# Mutating a nanobody against a Nitrospirota FMN-binding domain-containing protein

The target is an FMN-binding domain-containing protein from Nitrospirota: MTVRTWPFVILLAALLAPSTAWAERIWDAELKRYLTEQEMSHAEVFLTEDDALKLMFPTSERIRKDSIHLTPEKKNQIEERIGWKFPEEGFEVFIGETGTKIDGYAMIQNTIGKHKPMTYMVGVDPTGACTNVELLVFREARGSEVRTKRFNAQYEGKTVSDPIRINRDIINISGATMSVRSFSAGVKRVLVLIDEYYLKPIGLGSDSVAARKAEKGFFGMLFGN

The starting nanobody, numbered sequentially rather than by an antibody scheme: EVQLVESGGGLVQPGGSLRLSCAASGFDFDDYRMSWVRQAPGKGLEWVAVISRMGKNKDYVDSVKGRFTISRDNAKKSLYLQMNSLRAEDTAVYYCARNSLYYPDYGLEGIDVRGQGTLVTVSS

The two are predicted to dock like this:
């Protein structure tokens, strides 16, 4: 009885939210449109946005919001870099700060597993390495095993130079293959977006002299340089 | 209507080469990742290769890496598979396949359309 009251609150919010993204517009590739509120109604919530942010920024003094706006040219560049096309035209970014220092970045992602999107947050440190991945909402019958720490710890330390792919550097979960691929694709997208929009502009991105030295040092160790 | 028409299959000796082509029509070819999949006699479908919509990102199943090259020509609405150093285990029907728009998975379950296929036989 009490549980049924909350679905009506969601419907009222949708009715009151004019033409904006209603925060969580979810694209369905089979229908070639955004899902309706009714189509998203069966969801398992594991973590709220606020609780996920506390996990991403446990010691930050404040969390600031910023936005990425994708021009068509930049969107095409990102899509080619990650290898798949996506419907979003922009993203919100959470930035953890202490004093004048940036502690890291976090982004919410919505990517389709099998038929319905998963909602998760990806944390990134100031050097561009993944720090944490947390599942917030799951909308499929199977595949939520990607929420386990045993599984999602595999993304910790990954950067844009890593494949972040099933049966390469990410070990699959039997029965959850599409969720694992989708989760991995979204993590890669976050790392690329942070690299392009926050690290490259300040000389700390994947194209920096420091990044090239790290690569040379690694290859030098392998080849005797 | 969406159509994918494969060509270029045939009989070839081990160590030989073939180039498969796929002509696409009925959709905006430039918007889609494209794949090759294959089915060996008596076996299930196997994903072989994928190429991003502008051709910058490619991936292959491990058994064909270094031997096969996927490519595309968006002006001609065409997908290609250059197959070198062919082995008997490469014998299969090869299908041109379109990946779902906005679907990040590109394995077999990310495919929404495929063609009729072209047979490749690698035999002494």
């Amino acid at each position: 009885m009490t549980v049924r009251t909350w679905p009506f609150v969601i419907l009222l919010a949708a009715l009151l939210a004019p033409s904006t993204a209603w925060a969580e517009r979810i694209w369905d590739a089979e229908l070639k449109r955004y899902l309706t509120e009714q189509e998203m109604s069966h969801a398992e919530v594991f973590l709220t946005e606020d609780d996920a942010l506390k996990l991403m920024f446990p010691t930050s003094e404040r969390i600031r919001k910023d936005s990425i706006h994708l021009t068509p040219e930049k969107k095409n560049q990102i899509e080619e870099r990650i290898g798949w096309k996506f419907p979003e035209e922009g993203f919100e970014v959470f930035i953890g700060e202490t004093g004048t220092k940036i502690d890291g970045y976090a982004m919410i992602q919505n990517t389709i597993g099998k038929h319905k999107p998963m909602t998760y947050m990806v944390g990134v440190d100031p050097t561009g390495a993944c720090t944490n991945v947390e599942l917030l909402v799951f909308r499929e019958a199977r595949g939520s095993e990607v929420r386990t720490k045993r599984f999602n710890a595999q993304y910790e330390g990954k950067t844009v130079s890593d494949p972040i792919r099933i049966n390469r550097d990410i070990i699959n979960i039997s029965g959850a293959t599409m969720s694992v691929r989708s989760f991995s694709a979204g993590v890669k997208r976050v790392l690329v977006l942070i690299d392009e929009y926050y690290l490259k502009p300040i000389g700390l991105g994947s194209d920096s002299v420091a990044a090239r030295k790290a690569e040379k040092g690694f290859f030098g160790m392998l080849f005797g340089n | 209507e969406v159509q994918l028409v494969e060509s270029g299959g045939g009989l070839v000796q081990p160590g030989g080469s073939l180039r498969l082509s796929c002509a696409a029509s009925g959709f905006d070819f430039d918007d889609y990742r494209m794949s090759w999949v294959r089915q060996a006699p008596g076996k299930g479908l196997e994903w072989v290769a994928v190429i991003s919509r502008m051709g910058k990102n490619k991936d292959y199943v491990d058994s064909v890496k270094g031997r096969f090259t996927i490519s595309r020509d968006n002006a001609k609405k065409s997908l290609y598979l250059q197959m070198n150093s062919l082995r008997a285990e490469d014998t299969a029907v090869y299908y041109c396949a379109r990946n779902s728009l906005y679907y990040p998975d590109y394995g077999l379950e990310g495919i929404d359309v495929r063609g009729q296929g072209t047979l490749v036989t690698v035999s002494s």

All structures and binding outcomes here are computed predictions, with no laboratory measurement behind them.

## 1. What does M54A do in CDR2?

M54A is predicted to be deleterious, so the starting design remains the baseline. The binder's M54 rests against target E80 and hydrogen-bonds to it through the backbone. Alanine yields no reliable binding pose, perhaps because it is too short to preserve that packing.

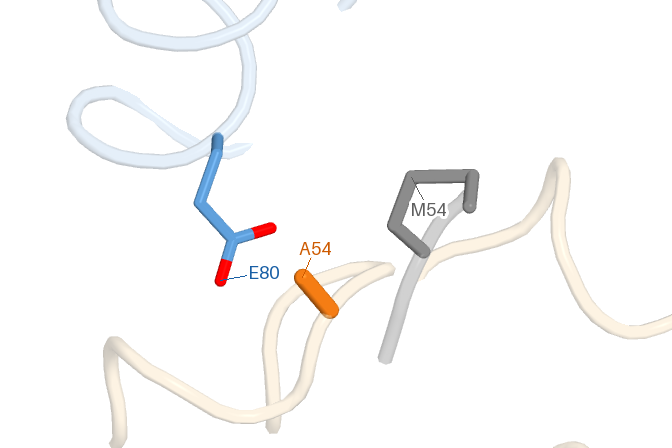
M54A beside target E80, with the old side chain in gray, the new one in orange and target residues in blue. In every panel, a dashed line is a polar contact in that particular model; the text follows the consensus of the predictions, so the two can differ.

## 2. How does G107D fare in CDR3?

G107D is predicted to be neutral and is not kept. Glycine only grazes target R181, whereas aspartate forms a salt bridge with it. Other contacts come and go, including a lost bridge from binder D59 to target R165, so gains and losses may cancel.

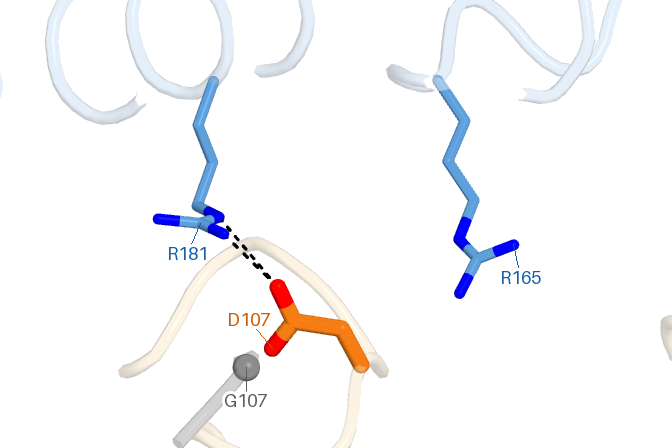
G107D with target R165 and R181.

## 3. What about an aromatic ring there, G107F?

G107F is expected to hurt, and glycine stays. The nanobody can no longer be placed with confidence, which suggests that a bulky ring fits poorly beside target R181.

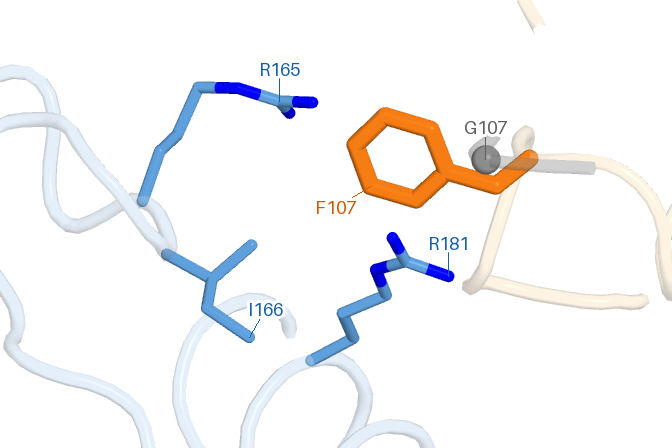
G107F with target R165, I166 and R181.

## 4. What happens with D31L in CDR1?

This mutation is computed to be unfavorable and is dropped. Binder D31 forms a salt bridge with target K85. Leucine cannot pair with that charge, which may be why the variant has no dependable pose.

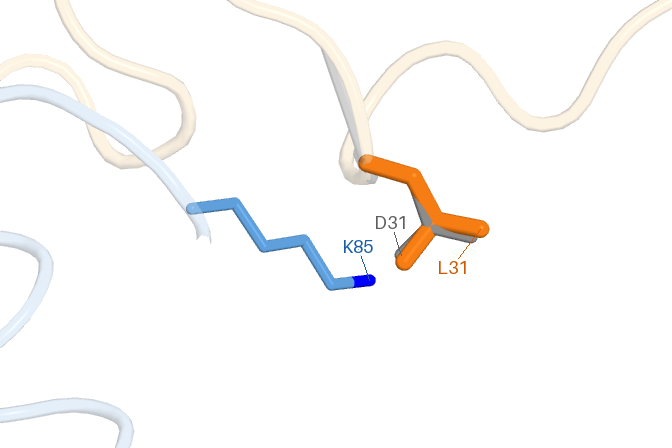
D31L laid onto the baseline pose, beside target K85.

## 5. How does P104Y affect binding?

P104Y is predicted to be harmful, leaving the baseline unchanged. This CDR3 proline lies against target W84, and with tyrosine the pose becomes uncertain. Proline's compact ring restricts the backbone, so it may shape the loop as well as make contact.

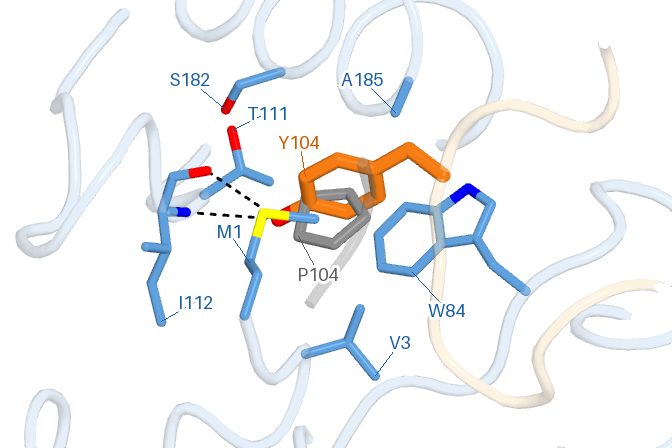
P104Y with target residues including W84, T111 and I112.

## 6. What does a positive charge do in G107R?

G107R is expected to hurt and is set aside. No trustworthy pose emerges, but a long, positive side chain near target R181 could bring both crowding and repulsion.

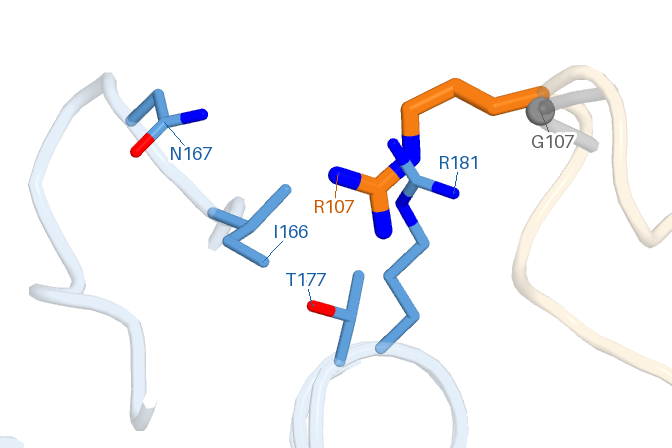
G107R laid onto the baseline pose, with target I166, N167, T177 and R181.

## 7. What follows from P104F?

P104F is predicted to be deleterious, so proline remains. As with tyrosine, replacing the proline against target W84 leaves the complex poorly defined. Tyrosine's hydroxyl is therefore unlikely to explain the earlier result.

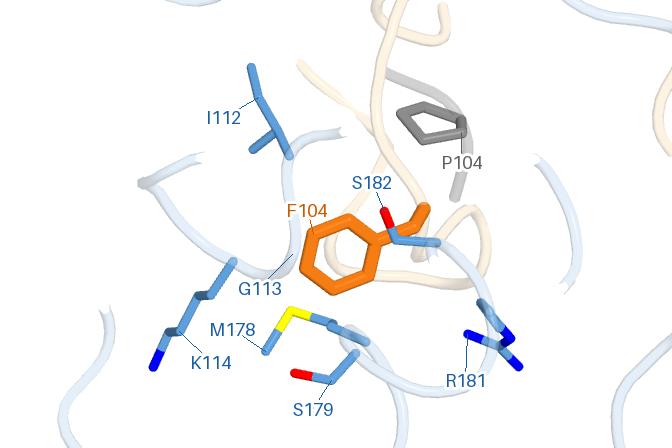
P104F laid onto the baseline pose, with target residues including I112, M178 and R181.

## 8. How does R53F fare in CDR2?

R53F is predicted to be beneficial and becomes the baseline. Arginine hydrogen-bonds to target N76 and pairs with E79, while phenylalanine lies across target E79, E80, W84 and K85. The pose shifts, costing hydrogen bonds to target E80 and G83 and bringing binder D105 against target M178. Even charged residues have hydrocarbon stretches, and covering these with a ring may outweigh the polar contacts lost.

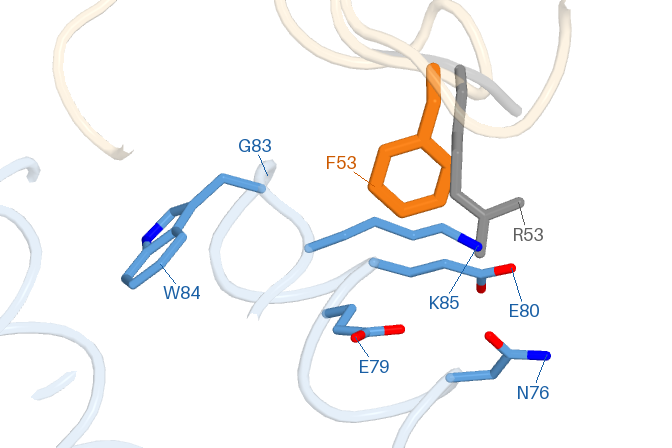
R53F with target N76, E79, E80, G83, W84 and K85.

## 9. What does R33G do in CDR1?

R33G is computed to be strongly favorable and joins R53F in the baseline. Arginine leans on target W84, whereas glycine makes no consistent contact. The nanobody resettles: its S52 and M54 regain hydrogen bonds to target E80, and its F53 trades target W84 for N76, although binder Y103 loses contacts. Removing the long arginine plausibly lets CDR2 sit better on the target helix.

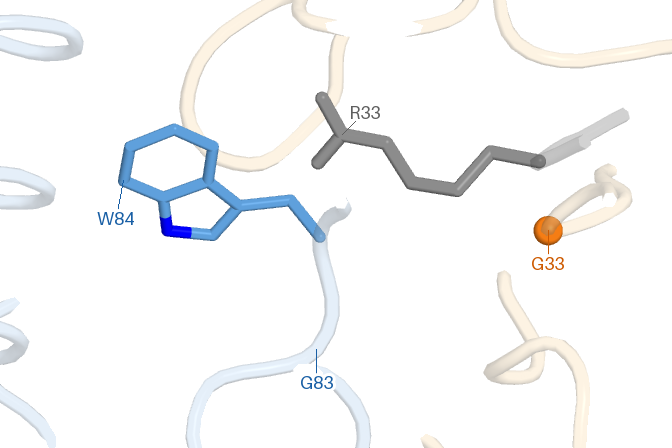
R33G with target G83 and W84.

## 10. What happens with L101P in CDR3?

L101P is predicted to be very harmful and is discarded. Both residues touch target K85, and proline adds a backbone-to-backbone hydrogen bond with it. However, the pose moves, binder Y102 loses its own backbone bond to that lysine, and binder E109 leaves target M178. A stiffer backbone here may misalign the rest of the loop.

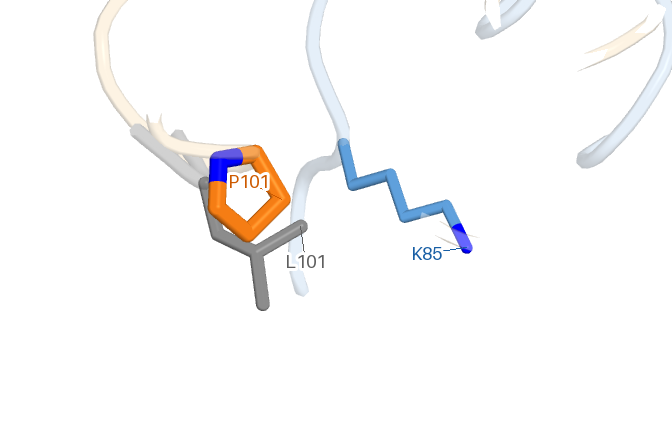
L101P beside target K85, with the old binder laid onto the new pose.

## 11. How does N57Y affect binding?

N57Y is predicted to be helpful, making R33G/R53F/N57Y the baseline. This CDR2 asparagine only brushes target E80 and R81, while tyrosine settles against R81, I82 and G83 at the helix's end. Binder F53 also gains a backbone hydrogen bond to target E80. The ring seems to cover underused surface, outweighing losses that include the salt bridge from binder D31 to target K85.

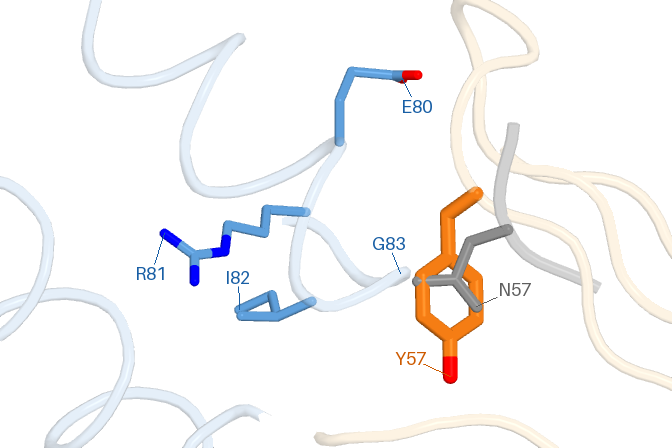
N57Y with target E80, R81, I82 and G83.

## 12. What does G107R do on this baseline?

G107R is computed to be strongly unfavorable and is not adopted. Glycine has no lasting contact here, whereas arginine presses on target R181 and puts its charge near both R181 and R165. Repulsion is a likely cause, consistent with aspartate being tolerated earlier.

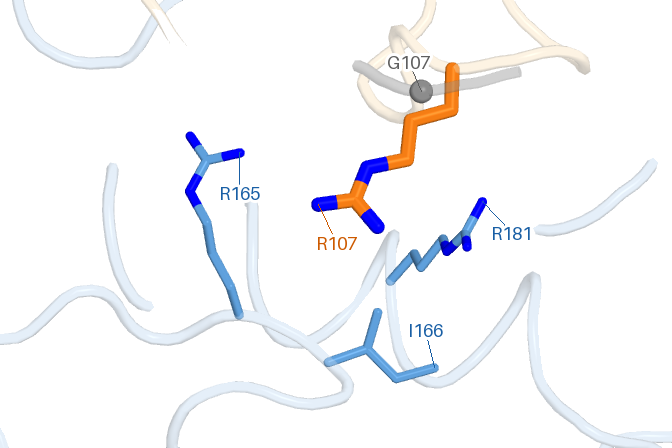
G107R with target R165, I166 and R181.

## 13. What about a polar side chain, M54N?

M54N is expected to hurt badly, so methionine stays. Asparagine hydrogen-bonds to the backbone and side chain of target E80, but methionine's packing disappears, the pose shifts, and binder S52 loses its bond to that glutamate. Together with M54A, this suggests that the long nonpolar side chain matters.

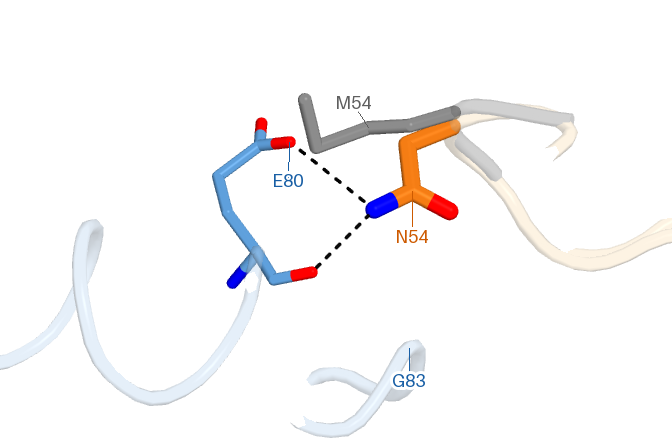
M54N with target E80 and G83, the old binder laid onto the new pose.

## 14. How does Y106L fare in CDR3?

Y106L is predicted to be highly deleterious and is dropped. Tyrosine both lies against target R165 and hydrogen-bonds to it. Leucine gives no credible pose, possibly because it lacks the flat ring and hydroxyl that suit an arginine partner.

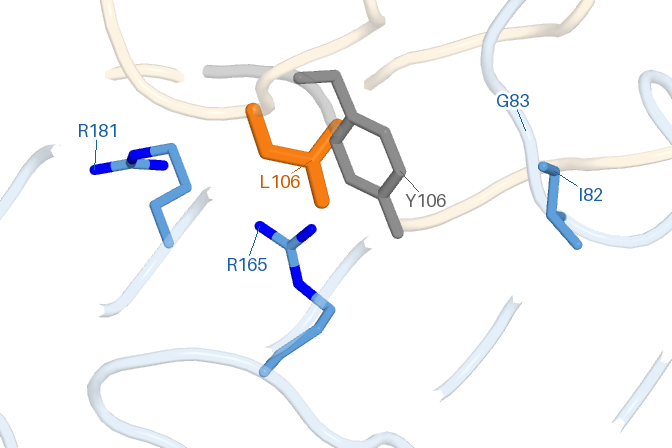
Y106L laid onto the baseline pose, with target I82, G83, R165 and R181.

## 15. What follows from Y102Q?

Y102Q is computed to be very unfavorable, and the baseline holds. This CDR3 tyrosine covers the target loop at K85, F86 and P87. With glutamine the nanobody's placement is uncertain, probably because a flexible amide cannot replace that broad surface.

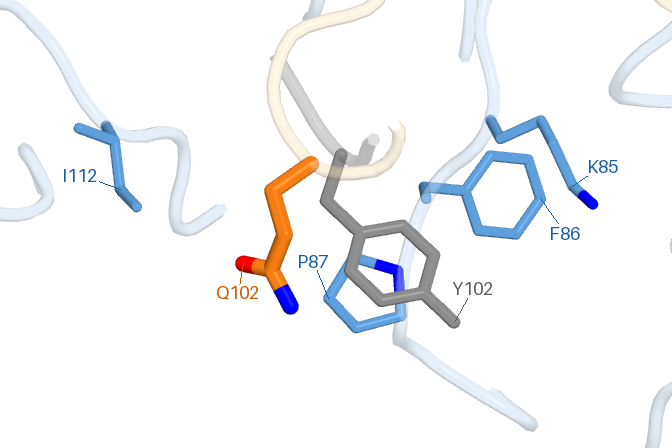
Y102Q laid onto the baseline pose, with target K85, F86, P87 and I112.

## 16. What does the reversion F53R do?

F53R is predicted to be very harmful, so phenylalanine is retained. Its ring contacts target N76, E79, E80 and K85, and restoring arginine leaves no reliable pose. The preference for phenylalanine thus persists alongside R33G/N57Y, again suggesting that packing counts for more than charge pairing here.

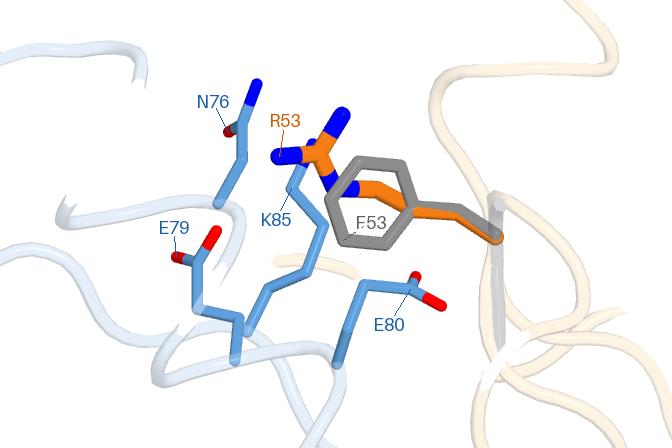
F53R laid onto the baseline pose, with target N76, E79, E80 and K85.

## 17. What about a small hydrophobic residue, P104V?

P104V is expected to hurt severely and is not kept. Proline now sits against target W84 and T111, while valine leaves the pose unresolved. Since small and large replacements both fare poorly, proline's shape or backbone constraint probably matters beyond its size.

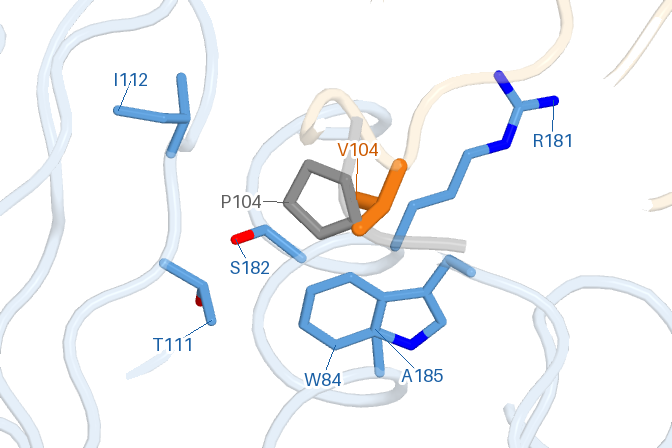
P104V with target W84, T111, I112, R181, S182 and A185.

## Which design comes out best?

The best design carries R33G/R53F/N57Y. It has a confidently modelled interface and is predicted to bind far better than the starting nanobody.

Its sequence: EVQLVESGGGLVQPGGSLRLSCAASGFDFDDYGMSWVRQAPGKGLEWVAVISFMGKYKDYVDSVKGRFTISRDNAKKSLYLQMNSLRAEDTAVYYCARNSLYYPDYGLEGIDVRGQGTLVTVSS

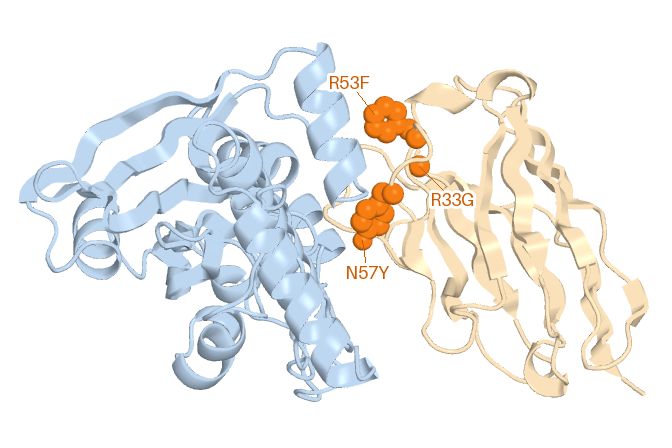
The whole final complex, with the target in pale blue, the binder in pale orange and the R33G/R53F/N57Y changes as orange spheres.

## What does this target want from a binder?

Along the target's N76 to K85 stretch, the predictions favor broad packing from binder F53, M54 and Y57, with CDR2 hydrogen bonds converging on target E80. They also prefer glycine to arginine at binder position 33, apparently to let that surface settle.

In CDR3, they favor Y102 against target K85 to P87, P104 against target W84 and T111, and Y106 against target R165. The binder's acidic D59, D105 and E109 pair with the target's R165, R168 and R181 patch in the model, though no trial tests them directly.

The predictions argue against arginine or phenylalanine at binder position 107, proline at 101, and replacing P104. They also disfavor leucine at 31 in the starting design, and trading the large packing residues for smaller or more polar ones, even when a new hydrogen bond results.